Target, a DUF2267 domain-containing protein from Hyphomicrobiales: MTLAAPTPPAPEPESDRREAIAFMLDAFDAGREAGIENRALTRAALFQSIMHIVDELGEEGAARFLRTSAKGVQSGYYSRPDTVN

Starting antibody Fv, with each chain numbered sequentially: VH: DVQLQESGPSLVKPSQTLSLTCSVTGDSIRYKAWSWIRKFPGNRLEYMGYVYNPRNHYYNPSLKSRISITRDTSKNQYYLDLNSVTTEDTATYYCANRRTSYWGQGTLVTVSA VL: DIVLTQSPATLSVTPGNSVSLSCRASQSVKKALHWYQQKSHESPRLLIKFASTLASGIPSRFSGSGSGTDFTLSINSVETEDFGMYFCQQAPIINRTFGGGTKLEIK

Predicted structure:
């Protein structure tokens, strides 16, 4: 008999998501001001995020999440140009 | 050295839209978030909001649907539009980075009939 | 919303004396409180970040302390160039909130 897979945590409230995004924008800005290259900041943030997602969802759950993110990249979700204004 | 310069009208009539430009030199605006702040007569400061891109911005609830903050990365500029102004919108308007660690010089906007 | 209450509203001091300015938050902001100085006809200048960290280029006579809800900006041996407005600011939350300010003026 297999153990039941853990239930994925509920998404955070919209206000928490917006606050987290603002915090991360500030952290990257502070890192750049301290002389850390954007490439290094980006890679460190990604590495730490993947570790936390694996801890939360397990390896298979994290892989599924990352495949979904990769599809978003291919469809242009992350590279849409700014609006005219 | 990053420099910010506000530009726009110094006098706006009530009910009109206040439109200001912040020109940024010495860095690209693309990868940072950028703010507008205002200082009222009597020295009160109000954080108005920030823009990073169209899907990541914030507007102070006190300004609700009257405010829009936008950017044009090709011009390295970002903008404030404040609709339906009243005399209570008379203030010195500042652009700044989101962390408000460096600011423009400020521009006084008077709303008067 | 978090409300920042600064006291006193005005503080008169003779140059050479030391002062402390208070900022109280309506709920805990941990260490996410910053201090700004604004002199007449100038833009605000960041003095202290994260309650106690001196910003670049700021003289060591400025210091900050506190966490949670009660914060203090101290100026050791006030100089004539220090007169002006002092504001606390709450961050890193998506909204940034300023206190009402303390005017530091010559006695």
């Amino acid at each position: 008999m297999t153990l039941a897979a853990p239930t994925p945590p509920a998404p955070e409230p919209e206000s928490d998501r917006r606050e987290a995004i603002a915090f991360m924008l500030d952290a990257f800005d502070a890192g750049r001001e301290a002389g850390i290259e954007n490439r290094a900041l980006t890679r460190a943030a990604l590495f730490q995020s993947i570790m936390h997602i694996v801890d939360e969802l397990g390896e298979e759950g994290a892989a599924r999440f990352l495949r979904t993110s990769a599809k978003g990249v291919q469809s242009g979700y992350y590279s849409r140009p700014d609006t005219v204004n | 050295d990053v420099q910010l310069q506000e530009s726009g009208p110094s006098l706006v009539k009530p009910s009109q839209t206040l439109s200001l430009t912040c020109s940024v030199t010495g860095d690209s605006i693309r990868y940072k978030a950028w703010s507008w702040i205002r200082k009222f007569p009597g020295n009160r400061l109000e954080y108005m909001g920030y823009v990073y891109n169209p899907r990541n911005h914030y507007y102070n609830p006190s300004l609700k649907s009257r405010i829009s903050i936008t950017r044009d990365t090709s011009k390295n500029q970002y903008y404030l539009d404040l609709n339906s102004v009243t005399t209570e919108d008379t203030a010195t308007y500042y652009c700044a980075n989101r962390r408000t660690s460096y600011w423009g010089q400020g521009t006084l906007v008077t709303v008067s009939a | 919303d978090i409300v920042l209450t600064q006291s006193p509203a005005t503080l008169s001091v003779t140059p050479g004396n030391s002062v402390s300015l208070s900022c109280r938050a309506s709920q805990s902001v941990k260490k996410a409180l910053h201090w700004y100085q604004q002199k007449s006809h100038e833009s605000p200048r960041l003095l202290i970040k994260f309650a106690s960290t001196l910003a670049s280029g700021i003289p060591s006579r400025f210091s900050g302390s506190g966490s949670g809800t009660d914060f203090t900006l101290s100026i050791n041996s006030v100089e004539t160039e220090d007169f002006g407005m002092y504001f606390c600011q709450q961050a890193p939350i998506i909204n940034r909130t300023f206190g009402g300010g303390t005017k530091l003026e010559i006695k």

Every structure and outcome here comes from computation, and none has been measured in an experiment.

## Candidate 1: heavy-chain Ser101

The predicted binding call for glutamate in place of heavy-chain Ser101 is a loss against the starting design. The substitution trades a small hydroxyl group in CDR-H3 for a longer, negatively charged side chain. Neither antibody can be placed reliably on the target, so contacts cannot explain the result. Serine stays.

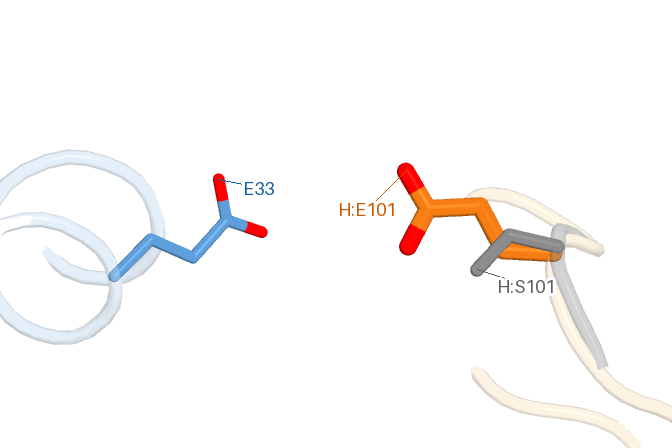
Glutamate in place of heavy-chain Ser101 near target Glu33, with the old binder laid onto the new pose, the old side chain gray, the new one orange and the target blue. Throughout, dashed lines are the polar contacts of just the one model drawn; the description keeps to bonds found in a majority of the models.

## Candidate 2: heavy-chain Arg98

Glutamate in place of heavy-chain Arg98 renders the antibody a weaker predicted binder than the starting design. Both binding modes are uncertain. The target sequence is rich in acidic residues, so reversing a positive charge in CDR-H3 may be unfavorable. Arginine stays.

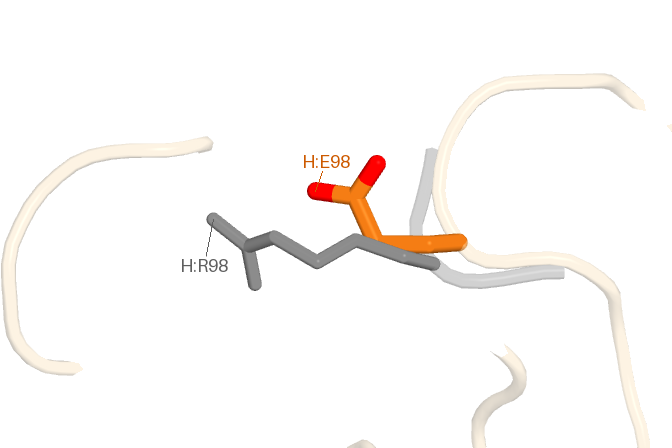
Glutamate in place of heavy-chain Arg98, with the old binder laid onto the new pose and no target residue near enough to draw.

## Candidate 3: heavy-chain Asn97 and light-chain Ile94

The variant with glutamine in place of heavy-chain Asn97 and leucine in place of light-chain Ile94 is predicted to perform worse than the starting design. Both substitutions are conservative: one lengthens an amide in CDR-H3, and the other moves a hydrophobic branch in CDR-L3. There are no dependable contacts to interpret, and both are dropped.

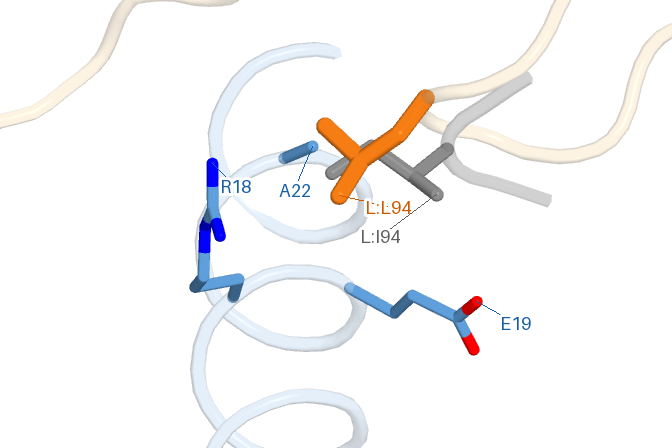
Leucine in place of light-chain Ile94, with target Arg18, Glu19 and Ala22.

## Candidate 4: heavy-chain Tyr50 and Arg99

Think of arginine in place of heavy-chain Tyr50, with lysine in place of heavy-chain Arg99, as a downgrade to predicted binding. CDR-H2 exchanges an aromatic ring for a positive charge, while CDR-H3 keeps its charge on a group that offers fewer hydrogen bonds. The antibody's position is unresolved before and after, which leaves the cause open. The starting design stands.

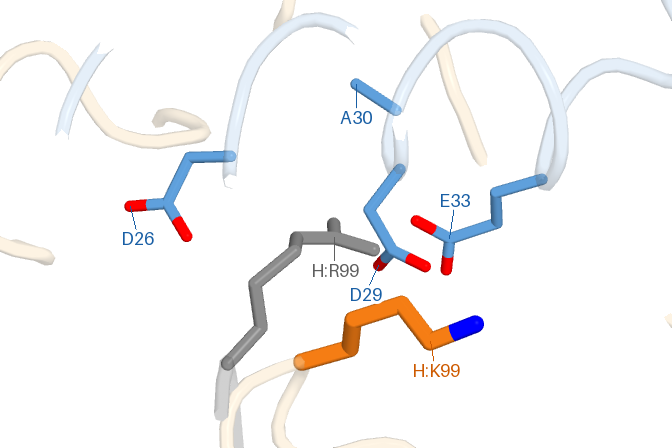
Lysine in place of heavy-chain Arg99, with target Asp26, Asp29, Ala30 and Glu33.

## Candidate 5: heavy-chain Lys32

With tyrosine in place of heavy-chain Lys32, the modelled interaction gains strength over the starting design. The lysine version has no reliable placement, whereas the new CDR-H1 tyrosine rests against target Asp29 and Arg32. A neutral ring can lie beside both charges, and it probably also avoids repulsion between lysine and target Arg32. This becomes the best design so far.

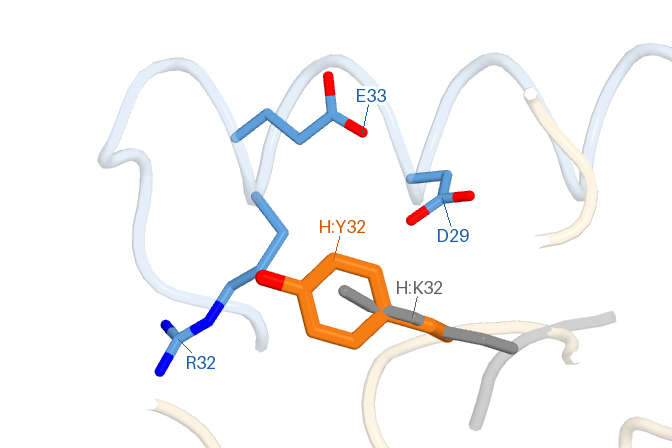
Tyrosine in place of heavy-chain Lys32, with target Asp29, Arg32 and Glu33.

## Candidate 6: heavy-chain Tyr52 and Tyr102

For lysine in place of heavy-chain Tyr52 and arginine in place of heavy-chain Tyr102, the computed verdict is strongly destabilizing for binding. In the best design so far, these tyrosines lie against target Leu25 and Glu33, respectively. The variant no longer docks convincingly. Flexible positive side chains may be poor replacements for ring packing, even beside an acid, though the two effects cannot be separated. Both tyrosines stay.

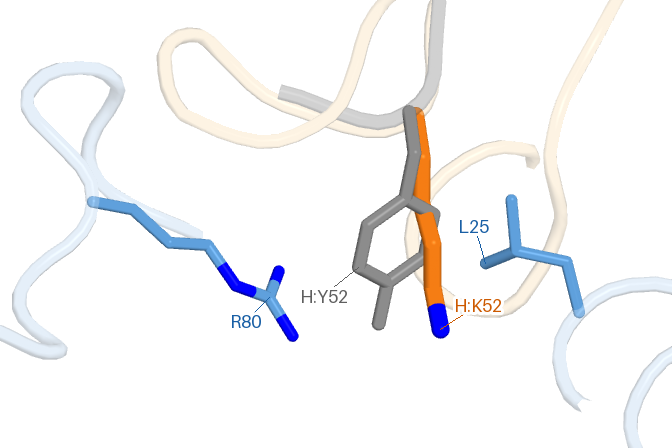
Lysine in place of heavy-chain Tyr52, laid onto the earlier design's pose, with target Leu25 and Arg80.

## Candidate 7: heavy-chain Ala33 and Tyr58

The predicted binding call for aspartate in place of heavy-chain Ala33 and methionine in place of heavy-chain Tyr58 is a large loss. Beforehand, the alanine only grazes target Leu25 and Asp29, and the tyrosine brushes target Arg18. Afterward, the binding mode is uncertain. A carboxylate beside a leucine and another acid is a plausible mismatch, but losing the ring could also matter. Neither substitution is kept.

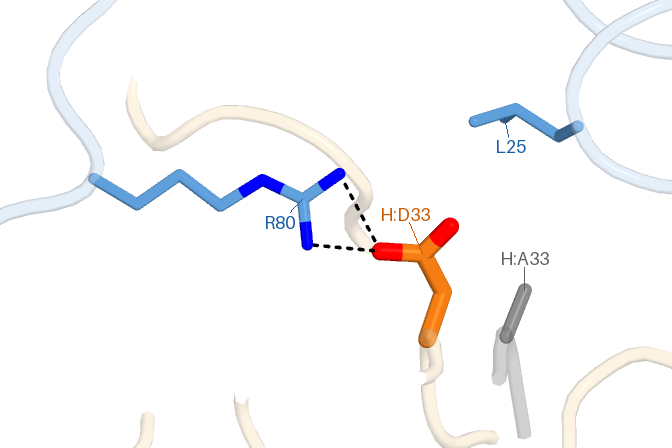
Aspartate in place of heavy-chain Ala33, with target Leu25 and Arg80.

## Candidate 8: heavy-chain Arg99 and Ser101

Tyrosine in place of both heavy-chain Arg99 and Ser101 renders the antibody a weaker predicted binder than the best design so far. The arginine runs along target Asp26, Asp29 and Ala30 and forms a salt bridge with target Glu33, which also accepts a hydrogen bond from the serine. The variant has no trustworthy placement. Two bulky neutral rings probably suit this acidic patch less well, and both are dropped.

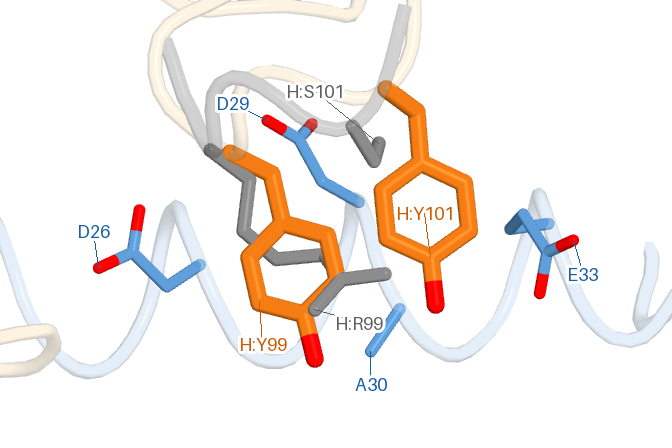
Tyrosines in place of heavy-chain Arg99 and Ser101, with target Asp26, Asp29, Ala30 and Glu33.

## Candidate 9: heavy-chain Arg30 and Asn56

The variant with glutamate in place of heavy-chain Arg30 and tyrosine in place of heavy-chain Asn56 is predicted to perform better than the best design so far. Heavy-chain position 30 makes no consistent contact in either form. The asparagine only skims target Ile21 and Leu25, while the tyrosine settles against Ile21, a reasonable partner for a ring.

Elsewhere, heavy-chain Arg99 gains a salt bridge with target Asp29, and light-chain Ile94 gains packing against target Glu19. Heavy-chain Tyr50 loses its packing against target Leu25, and heavy-chain Asn97 its hydrogen bond to target Glu33. The benefit may come from the ring or from this wider adjustment. Both substitutions carry forward.

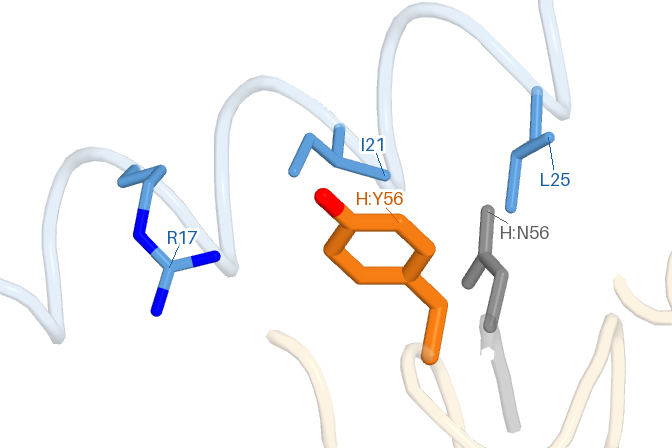
Tyrosine in place of heavy-chain Asn56, with target Arg17, Ile21 and Leu25.

## Candidate 10: heavy-chain Asn97

Think of serine in place of heavy-chain Asn97 as a major downgrade to predicted binding. The asparagine hydrogen-bonds to target Asp29, and without it the antibody has no dependable placement. Serine may be too short to make that bond. The longer glutamate also fares poorly in candidate 3, which suggests that length matters, although a second substitution clouds that comparison. Asparagine stays.

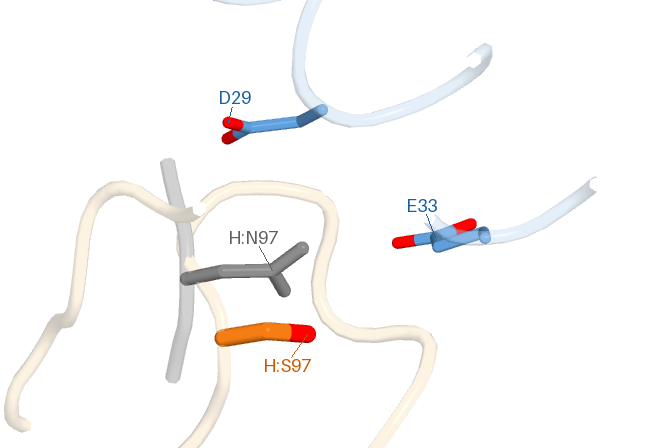
Serine in place of heavy-chain Asn97, with target Asp29 and Glu33.

## Candidate 11: heavy-chain His57 and light-chain Ile93

With proline in place of heavy-chain His57 and lysine in place of light-chain Ile93, the modelled interaction gains strength over the best design so far. The isoleucine merely leans on target Glu19, whereas lysine complements its charge with a salt bridge.

Heavy-chain position 57 has no lasting contact either way, but contacts around it shift. Heavy-chain Tyr50 regains target Leu25, heavy-chain Tyr52 adds a backbone hydrogen bond to target Arg80, and heavy-chain Pro54 switches from target Val84 to Arg80. Heavy-chain Tyr56 loses its packing against target Ile21. Proline may reshape CDR-H2, so the salt bridge cannot take sole credit. Both substitutions carry forward.

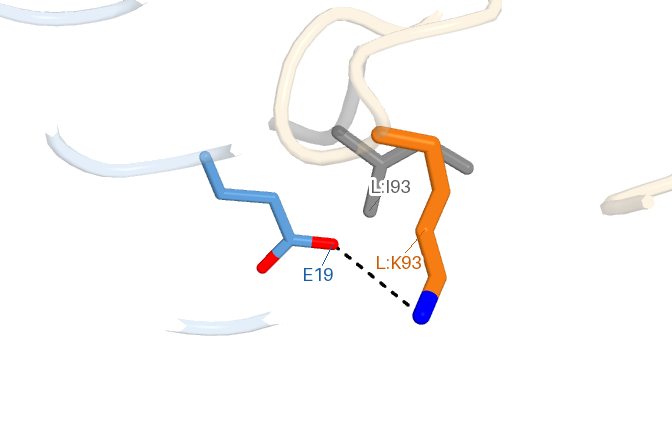
Lysine in place of light-chain Ile93, with target Glu19.

## Candidate 12: heavy-chain Arg55

For alanine in place of heavy-chain Arg55, the computed verdict is destabilizing for binding. The arginine extends from CDR-H2 to a target loop, where it hydrogen-bonds to the Gly76 backbone and lies against Pro81. Alanine holds no steady contact, presumably because it cannot reach. Arginine stays.

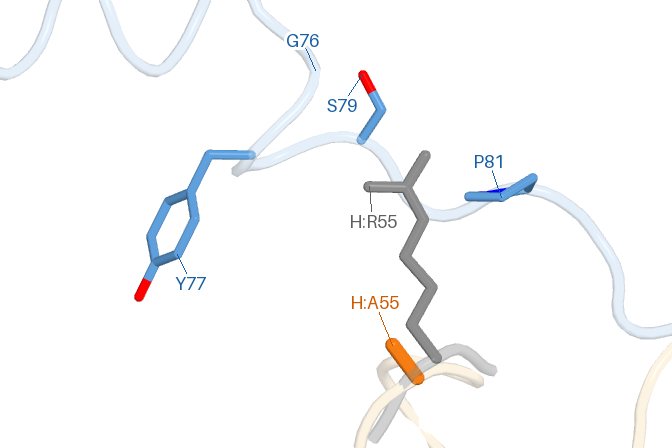
Alanine in place of heavy-chain Arg55, with target Gly76, Tyr77, Ser79 and Pro81.

## Candidate 13: heavy-chain Arg55 and light-chain Arg96

The predicted binding call for tryptophan in place of heavy-chain Arg55 and serine in place of light-chain Arg96 is a large loss. One arginine contacts target Gly76 and Pro81, and the other forms a salt bridge with target Asp26. The variant cannot be positioned with confidence. Tryptophan may fit the loop poorly, and serine lacks the charge to pair with aspartate, so either could contribute. Both arginines stay.

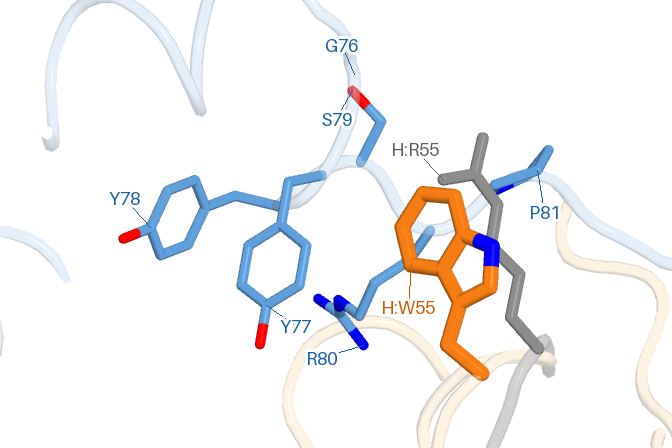
Tryptophan in place of heavy-chain Arg55, laid onto the earlier design's pose, with target Gly76 through Pro81.

## Candidate 14: light-chain Pro92 and Ile94

Leucine in place of light-chain Pro92, with valine in place of light-chain Ile94, renders the antibody a stronger predicted binder than the best design so far. Like the proline, leucine only brushes target Glu19. Valine sits against target Arg18 and Glu19, which the isoleucine just grazes. The smaller side chain may let CDR-L3 approach the helix, or removing proline may free the loop to settle. Both substitutions carry forward.

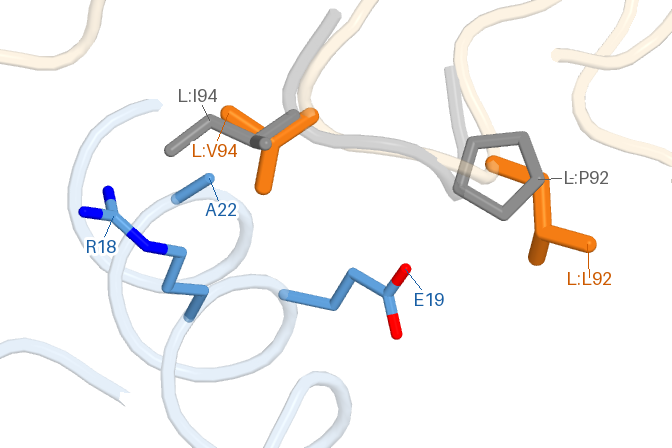
Leucine in place of light-chain Pro92 and valine in place of light-chain Ile94, with target Arg18, Glu19 and Ala22.

## Candidate 15: heavy-chain Tyr32 and Tyr52

The variant with lysine in place of heavy-chain Tyr32 and glutamate in place of heavy-chain Tyr52 is predicted to perform far worse than the best design so far. Lysine gives up the packing against target Asp29 and still meets target Arg32, now bringing like charges together. Glutamate keeps contact with target Leu25 and Arg80, trading a backbone hydrogen bond to Arg80 for a salt bridge.

Some packing appears elsewhere, but CDR-H1 loses more of its hold: the heavy-chain Asp27 salt bridge and Tyr31 packing with target Arg32, and the heavy-chain Glu30 backbone hydrogen bond to target Arg80. Repulsion from the lysine would agree with candidate 5, though the glutamate may share responsibility. Neither substitution is kept.

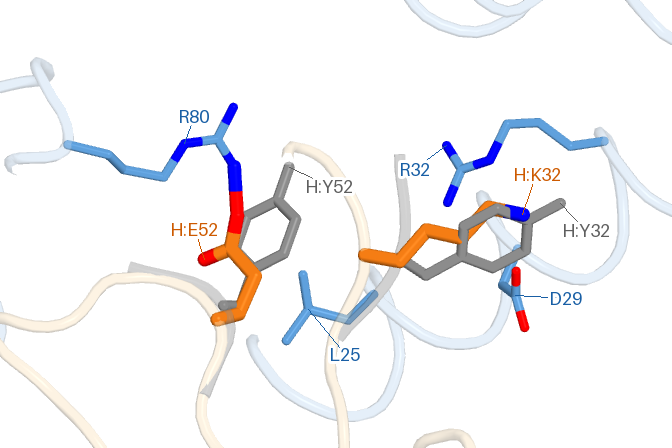
Lysine in place of heavy-chain Tyr32 and glutamate in place of heavy-chain Tyr52, with target Leu25, Asp29, Arg32 and Arg80.

## The resulting design

The best design overall is candidate 14: VH: DVQLQESGPSLVKPSQTLSLTCSVTGDSIEYYAWSWIRKFPGNRLEYMGYVYNPRYPYYNPSLKSRISITRDTSKNQYYLDLNSVTTEDTATYYCANRRTSYWGQGTLVTVSA VL: DIVLTQSPATLSVTPGNSVSLSCRASQSVKKALHWYQQKSHESPRLLIKFASTLASGIPSRFSGSGSGTDFTLSINSVETEDFGMYFCQQALKVNRTFGGGTKLEIK

It carries heavy-chain Glu30, Tyr32, Tyr56 and Pro57, and light-chain Leu92, Lys93 and Val94. Its predicted binding is far better than that of the starting design, and confidence in the modelled interface is moderate.

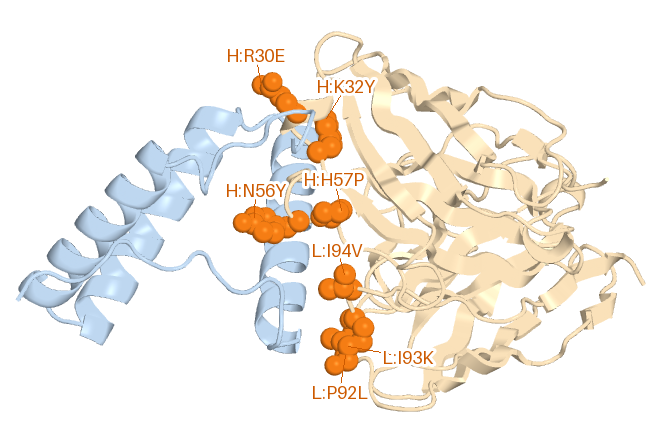
The whole final complex, with the target pale blue, the binder pale orange and side chains that differ from the start as orange spheres.

## What the predictions favor

Along the target's acidic helix face, the predictions favor long positive side chains. Light-chain Lys93 pairs with target Glu19, light-chain Arg96 and heavy-chain Arg98 with target Asp26, and heavy-chain Arg99 with target Asp29 and Glu33. Heavy-chain Asn97 adds a hydrogen bond to target Asp29, and serine is a poor substitute.

Where the surface is hydrophobic or mixed in charge, they favor neutral packing. Heavy-chain Tyr32, against target Asp29 and Arg32, is the only gain traced to a single substitution. Heavy-chain Tyr50 and Tyr52 cover target Leu25, and the compact light-chain Val94 fits beside target Arg18 and Glu19.

At the target loop, heavy-chain Tyr52, Asn53 and Pro54 gather around target Arg80, while heavy-chain framework residues Arg71 and Thr73 make polar contacts with target Asp82. Arginine is favored over alanine at heavy-chain position 55, although it is not among the final design's contacts.

The predictions argue against acids facing the acidic helix, lysine beside target Arg32, and removal of the interface arginines and tyrosines. Much of this evidence comes from paired substitutions. A new salt bridge is no guarantee of better predicted binding when neighboring contacts are lost with it.